# Side chains at the interface of a CEACAM5 minibinder

Our target was the Ig-like V-type domain of the human cell adhesion molecule CEACAM5.

Target sequence: KLTIESTPFNVAEGKEVLLLVHNLPQHLFGYSWYKGERVDGNRQIIGYVIGTQQATPGPAYSGREIIYPNASLLIQNIIQNDTGFYTLHVIKSDLVNEEATGQFRVYPEL

Starting minibinder: DEAKEARALLRDFIQWMRDLIKETKSEKIKRMARNMIKFTEPITASGKVTLEVVKELIRVFNERYEEALAQ

A model of the two together, with the target as the first chain:
């Protein structure tokens, strides 16, 4: 089952977090990351179409996000506003979708 | 400019899939179209989608669509 693990779960302001993807399906067409607990286009961070190897920034893209080939998302230079839920939406080559949600919390440095 | 062309093509593709959902009797085709719209529609808002990405979206959907029609 598709799942998201944040590493670390409690992340210090200014540091980084990896949203690690587990059990990514085989034969993907693409995937997208969203801020929040659901797919909401106004909160899309990044979309990736595998055949083109191109990532397209969304409205919530901050310039601090890096997406990996296994769909994992690294967020650098963490700020308080980053606290919360993140949803991965995957579209498989047969056009069947899967979703999973992860989360992390930011604590201040000081 | 190419970014404007890509956005227009993507918008037209999404509309075409919406129309297909209304017209087709195939539940498989409806599900495929709805899933593709869900994946695709947020990209339209970014303004940074490339023509290459849009063409790939269309190519993949048409390929699955033709396969579904042949069944």
């Amino acid at each position: 089952k598709l799942t998201i693990e944040s590493t670390p779960f409690n992340v210090a302001e200014g540091k980084e977090v990896l949203l690690l993807v587990h059990n990514l399906p085989q034969h993907l067409f693409g995937y997208s990351w969203y801020k929040g607990e659901r797919v909401d286009g106004n909160r899309q961070i990044i979309g990736y179409v595998i055949g083109t190897q191109q990532a397209t920034p969304g409205p919530a893209y901050s310039g601090r996000e890096i997406i990996y080939p296994n769909a994992s998302l690294l967020i650098q230079n963490i700020i308080q506003n980053d606290t919360g839920f993140y949803t991965l939406h995957v579209i498989k080559s047969d056009l069947v979708n899967e979703e999973a949600t992860g989360q992390f919390r930011v604590y201040p440095e000081l | 400019d190419e970014a404007k062309e890509a956005r227009a093509l993507l918008r037209d593709f999404i509309q075409w899939m919406r129309d297909l959902i209304k017209e087709t009797k195939s539940e498989k085709i409806k599900r495929m179209a709805r899933n593709m719209i869900k994946f695709t529609e947020p990209i339209t808002a970014s303004g940074k989608v490339t023509l290459e990405v849009v063409k790939e979206l269309i190519r993949v959907f048409n390929e699955r669509y033709e396969e579904a029609l042949a069944q």

Every structure and binding outcome here was predicted by computation, and none was measured.

## Helices 2 and 3 and the loop between them

Let's begin with A45L+L57F, compared with the starting design as our reference. On binder helix 2, A45 only grazed target P59, while on helix 3, L57 rested against target F29. For this pair of mutations, predicted binding improved.

L45 now sat firmly against P59, and F57 kept F29 while reaching target V49, which binder V53 and E56 gave up. Larger hydrophobic side chains probably filled the interface better, though we could not divide the credit between them. This variant became the reference.

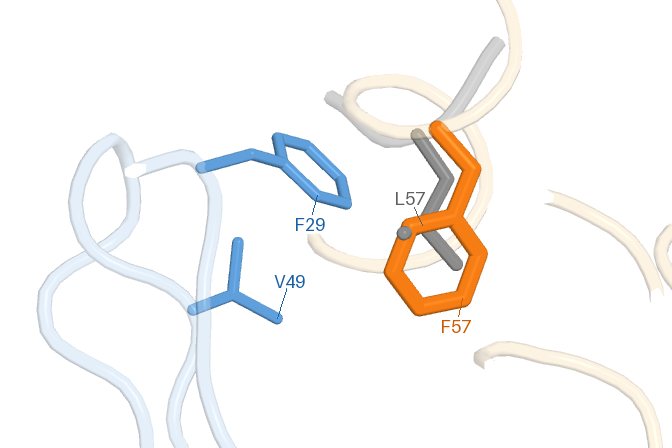
L57F is shown beside target F29 and V49, with the old side chain gray, the new one orange and target residues blue. The close-ups each come from a single predicted structure, whose polar contacts are dashed; only those that persist from model to model count as bonds in the text.

Next came T50S+Y65E. In the binder's loop, T50 touched target Q54 and hydrogen-bonded to it, whereas Y65 on helix 3 had no lasting target contact. The computed outcome was a complex of about the same stability, so the reference stayed.

Serine lost the packing but kept the hydrogen bond, suggesting that threonine's methyl group was dispensable. Elsewhere, binder R64 lost its hydrogen bond to the backbone of target S93.

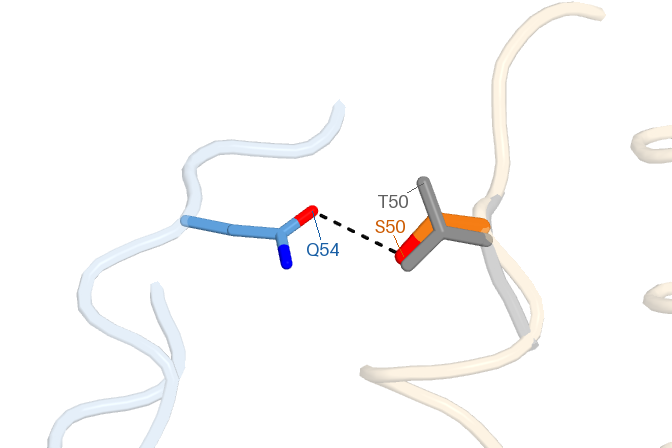
T50S is shown with target Q54.

E52A shortened a helix 3 glutamate that lay against target T52 and hydrogen-bonded to target Q54. With this mutation, recognition of the target was expected to continue much as before. Alanine hardly reached either residue, so the glutamate's contacts were probably worth little, as is common where water competes for polar groups. The reference kept E52.

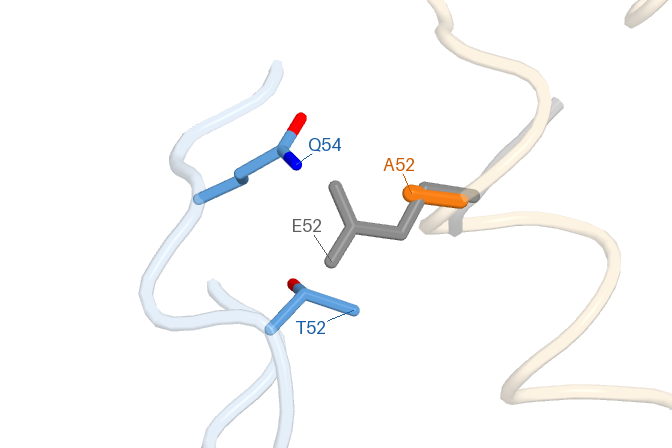
E52A is shown near target T52 and Q54.

## Helix 1 and the face of helix 3

I14L took us to binder helix 1, where I14 made no consistent contact with the target. Predicted binding strength seemed level with the reference. Leucine also stayed clear of the target, and although binder E56 regained target V49, exchanging these similar side chains apparently mattered little. The mutation was not kept.

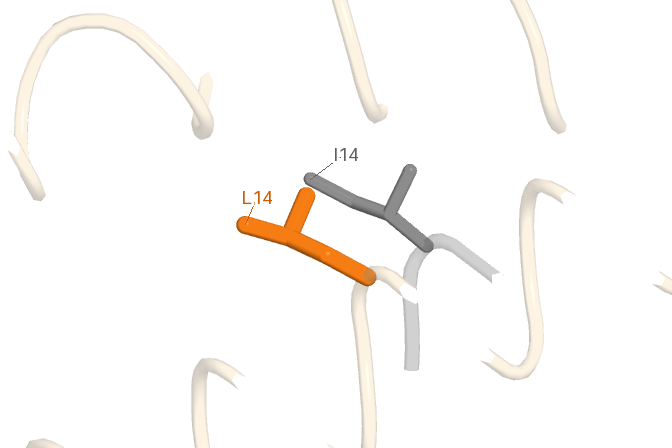
I14L is shown with no target residue near enough to draw.

Now consider R64V. On helix 3, R64 leaned on target D94 and L95 and donated a hydrogen bond to the backbone of target S93. Following this mutation, the binder was predicted to bind more weakly, and the reference kept arginine.

Valine still touched D94 and L95 but could not make the hydrogen bond. Remember, though, that T50S+Y65E had lost the same bond without a penalty. The cost may instead have come from removing a positive charge near D94, or from placing a beta-branched residue in a helix.

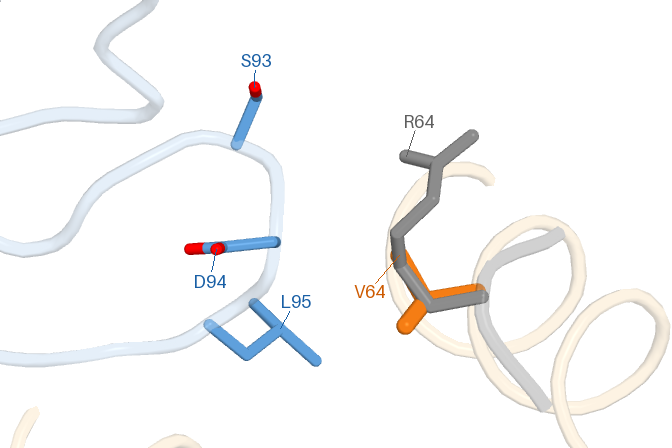
R64V is shown with target S93, D94 and L95.

One helical turn earlier, V60H replaced a valine whose only partner was target F29. Here the modelled consequence was that binding improved.

Histidine kept F29, extended to target S93 and L95, and hydrogen-bonded to the S93 backbone in place of binder R64. Binder E56 also gained F29, while binder M36 lost L95. A ring able both to pack and to donate a hydrogen bond plausibly suited this junction of hydrophobic surface and exposed backbone. V60H joined the reference.

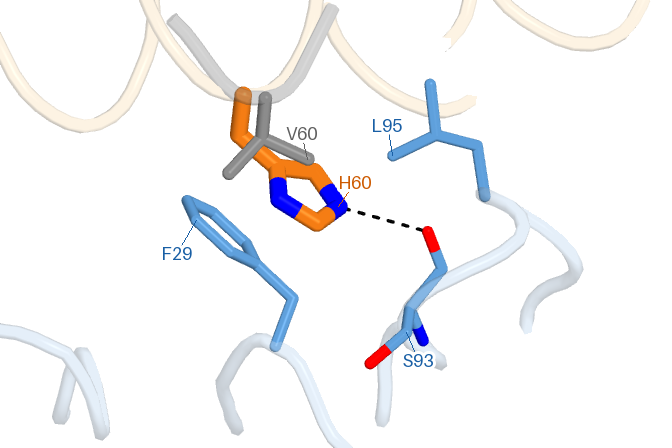
V60H is shown among target F29, S93 and L95.

V53N put an amide where binder V53 had rested against target T52 and Q54. The prediction left the complex essentially as stable as before. Asparagine hydrogen-bonded to T52 and traded Q54 for target V49, while some helix 2 contacts shifted. The new bond may only have repaid the cost of stripping water from the amide. The reference retained valine.

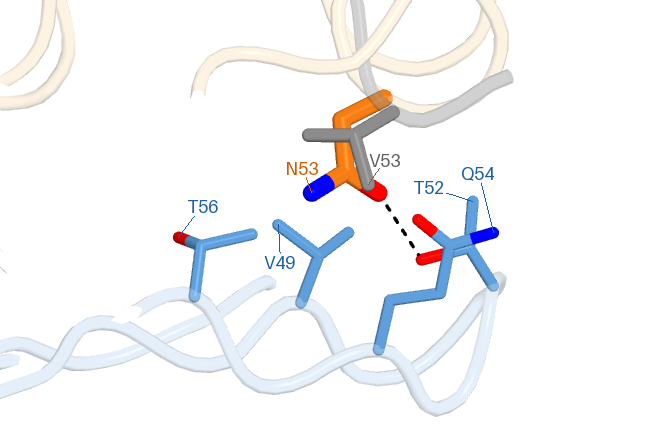
V53N is shown with target V49, T52, Q54 and T56.

## Helix 2 against the target's strands

That brought us to I43F on helix 2, where isoleucine just brushed target Q44 and T56. Once this mutation was made, recognition of the target was predicted to improve greatly.

Phenylalanine settled onto target G47 and T56, and the binder's own V49 also met T56. Binder P42 lost target Q44, and binder H60 lost target L95. Because glycine has no side chain, G47 probably left room that a broad ring could fill and isoleucine could not. This variant became the reference.

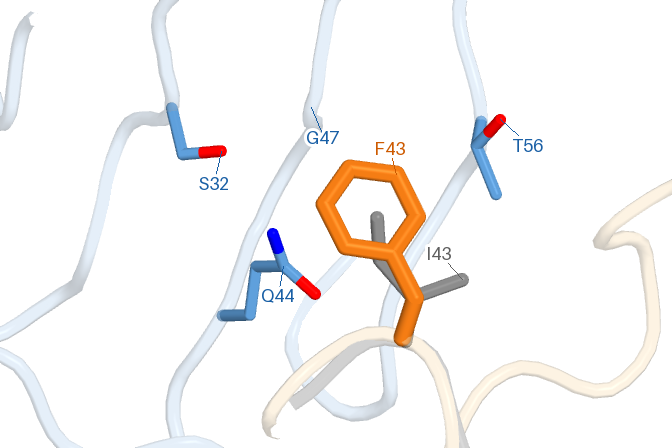
I43F is shown with target S32, Q44, G47 and T56.

K38N changed a helix 2 lysine that lay along target V39 and H89 and formed a salt bridge with target E99. Computed binding strength appeared on a par with the reference, which stayed in place. Asparagine merely skimmed target V39, H89 and N97, and the salt bridge was gone. That ion pair apparently contributed little overall.

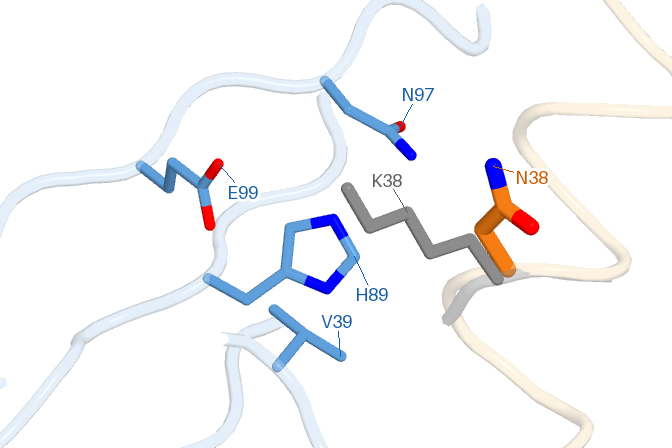
K38N is shown near target V39, H89, N97 and E99.

M36W+F57L enlarged one binder side chain and shrank another. M36 on helix 2 touched target F29, and F57 on helix 3 touched target F29 and V49. Following both mutations, the binder was expected to bind about as strongly as before.

Tryptophan spread across target F29, I91 and L95, while leucine kept only F29 and binder F43 picked up target V49. A gain at one position may have offset a loss at the other, or both may have been neutral. Neither was carried forward.

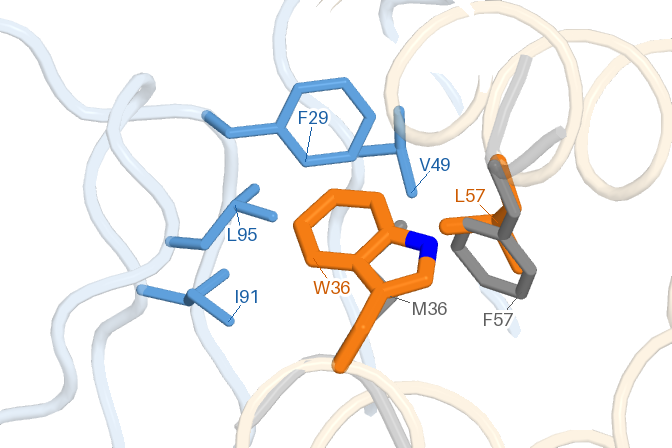
M36W+F57L is shown with target F29, V49, I91 and L95.

What about K38E, which reversed the charge of the lysine paired with target E99? For this mutation, predicted binding held. Glutamate kept target H89 and hydrogen-bonded to target N97, although it sat close to the similarly charged E99. The new bond might have offset some repulsion, but alongside K38N, the simpler reading was that charge mattered little here. The reference was unchanged.

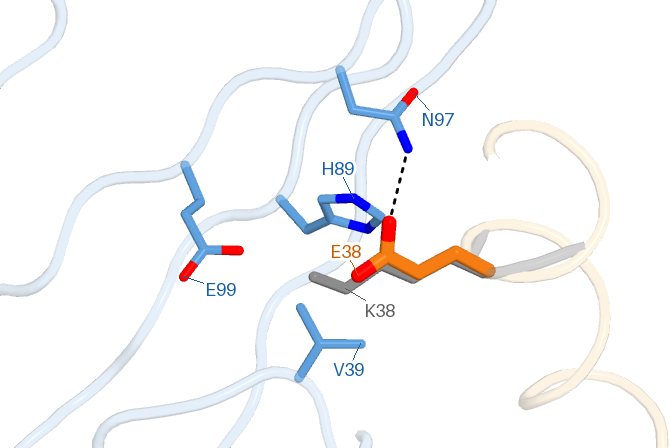
K38E is shown beside target V39, H89, N97 and E99.

## The connecting loop and helix 1

In the binder's loop, K48Y replaced a lysine lying against target P57. The modelled outcome was a complex of similar stability. Tyrosine rested on the same proline and found no other partner. Aromatic rings often pair well with proline, but lysine's hydrocarbon stem perhaps served equally well, and it stayed in the reference.

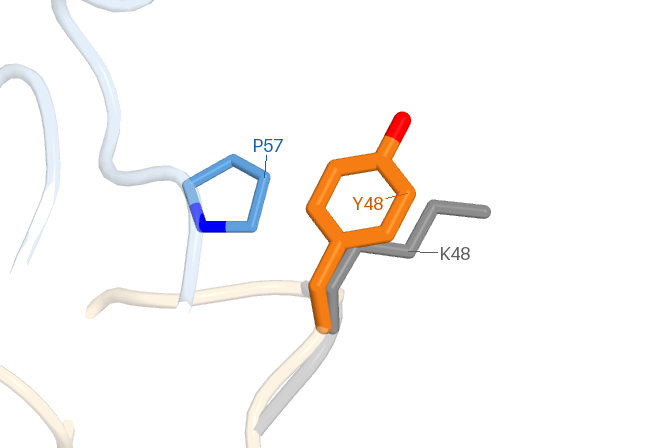
K48Y is shown next to target P57.

M17L altered a helix 1 methionine with no persistent target contact. With leucine there, recognition was predicted to carry on largely unaltered. The new residue likewise stayed off the target, and the binder's fold presumably accommodated either hydrophobic side chain. The reference kept methionine.

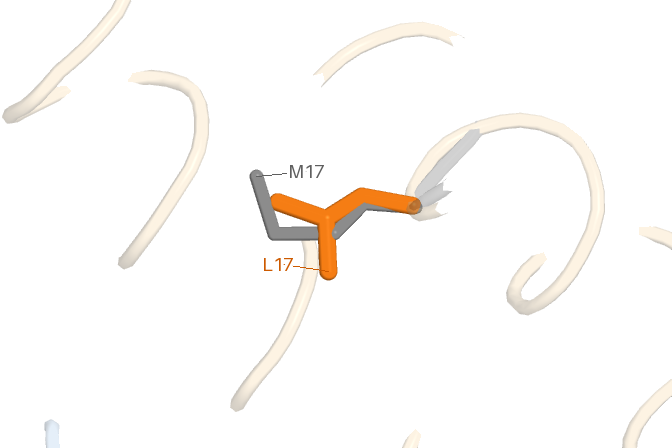
M17L is shown without target residues, none being close enough to draw.

## Around target F29, H89 and L95

H60V restored the starting valine, removing a histidine that touched target F29 and S93 and hydrogen-bonded to the S93 backbone. Predicted binding strength for this variant seemed about equal to that of the reference.

Valine touched only F29, but binder R64 recovered the S93 hydrogen bond and binder M36 recovered target L95. Those contacts had also been present before V60H, so they did not explain why histidine helped then and seemed dispensable now. Its advantage may have depended on the background, which by now included F43. H60 remained in the reference.

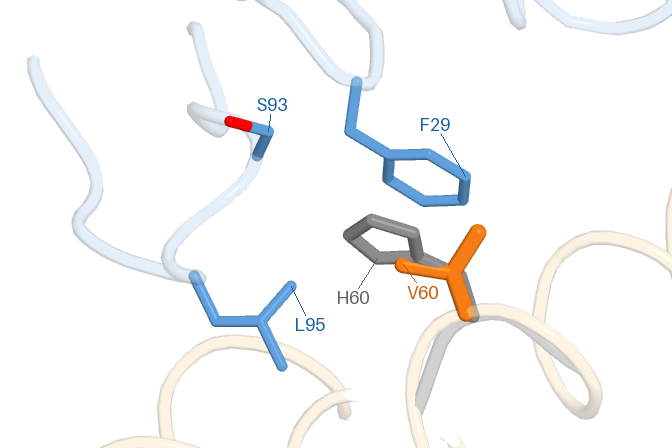
H60V is shown with target F29, S93 and L95.

K38Q placed a neutral amide where binder K38 met target V39, H89 and E99. After this mutation, the modelled binder held the target about as tightly as before. Glutamine kept H89 and hydrogen-bonded to target N97, again suggesting that the salt bridge was optional. The mutation was not adopted.

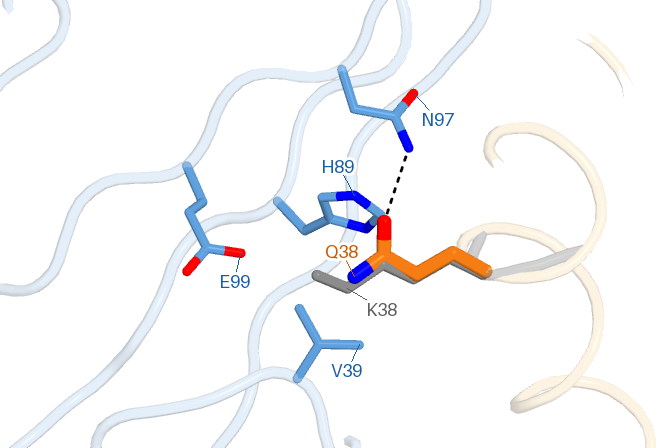
K38Q is shown with target V39, H89, N97 and E99.

R64K exchanged one basic residue for another on helix 3, where the arginine by now contacted only target L95. In the prediction, binding held steady, and the reference stayed. Lysine made the same contact. Taken with R64V, this suggested a preference for a long, positively charged side chain, although the two variants came from different references.

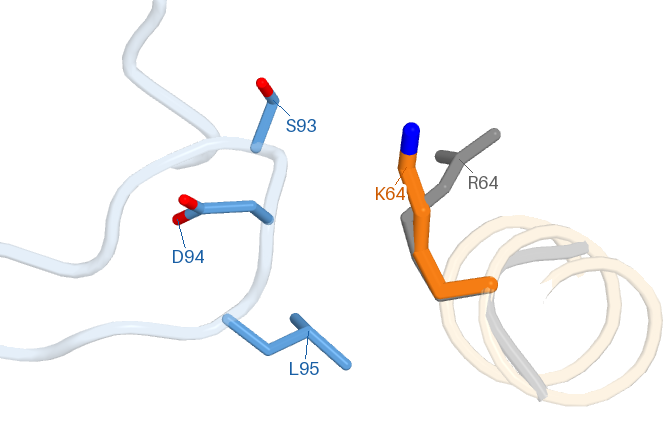
R64K is shown near target S93, D94 and L95.

Then came F39Q+P42Y, both on helix 2. Binder F39 nestled among target F29, G30, Y31, H89 and I91, and binder P42 lay against target Y34 and G41. The predicted outcome was a severely destabilized complex, and the variant was dropped.

No reliable bound arrangement emerged, so we had no new contacts to inspect. Glutamine may have left a largely hydrophobic patch poorly covered, tyrosine may have been too bulky for proline's place, or both.

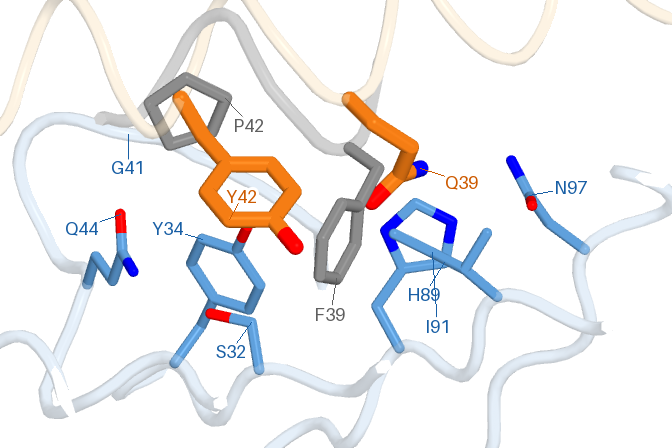
F39Q+P42Y is shown with target residues including Y34, G41, H89 and I91.

Near the start of helix 2, M32N replaced a methionine resting on target L95. With this mutation, recognition was expected to remain much the same. Asparagine still touched L95, and binder R31 gained a hydrogen bond to the backbone of target D94, perhaps making up for the smaller hydrophobic surface. The reference kept M32.

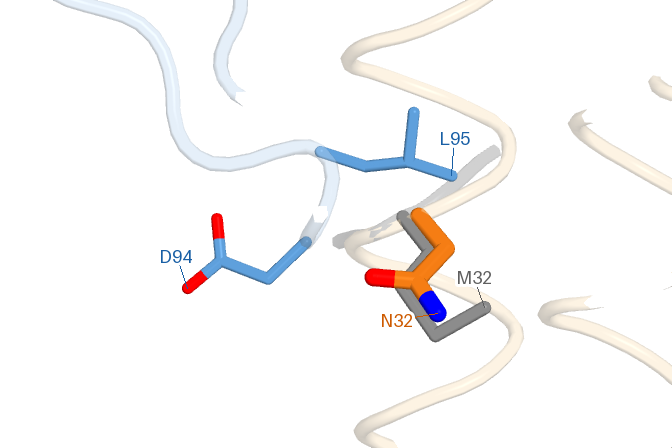
M32N is shown beside target D94 and L95.

## The interface as a whole

The best design overall carried I43F+A45L+L57F+V60H. It was predicted to bind far better than the starting design, and its interface was modelled with confidence.

Final sequence: DEAKEARALLRDFIQWMRDLIKETKSEKIKRMARNMIKFTEPFTLSGKVTLEVVKEFIRHFNERYEEALAQ

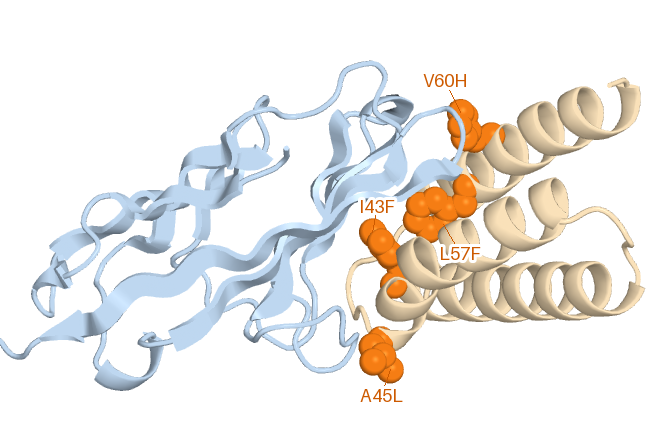
The whole final complex is shown with the target pale blue, the binder pale orange and the side chains of I43F+A45L+L57F+V60H as orange spheres.

So what did this target want? The predictions favored hydrophobic coverage of its strands, most clearly by phenylalanine at binder position 43, over target G47 and T56. They also favored leucine at 45 and phenylalanine at 57, taken together, against target P59 and the target's F29 and V49 respectively. Near target S93, D94 and L95, they preferred a long basic residue at binder position 64, while histidine at 60 helped in one background and was dispensable in another.

Polar contacts appeared less demanding. Binder position 38 accepted positive, neutral and negative side chains, 52 accepted alanine, and a new hydrogen bond from 53 brought no predicted gain. The changes to avoid were valine at 64 and the joint replacement of F39 and P42 with glutamine and tyrosine. There, the predictions favored keeping an aromatic ring against target F29 and I91, together with a compact residue beside target Y34 and G41.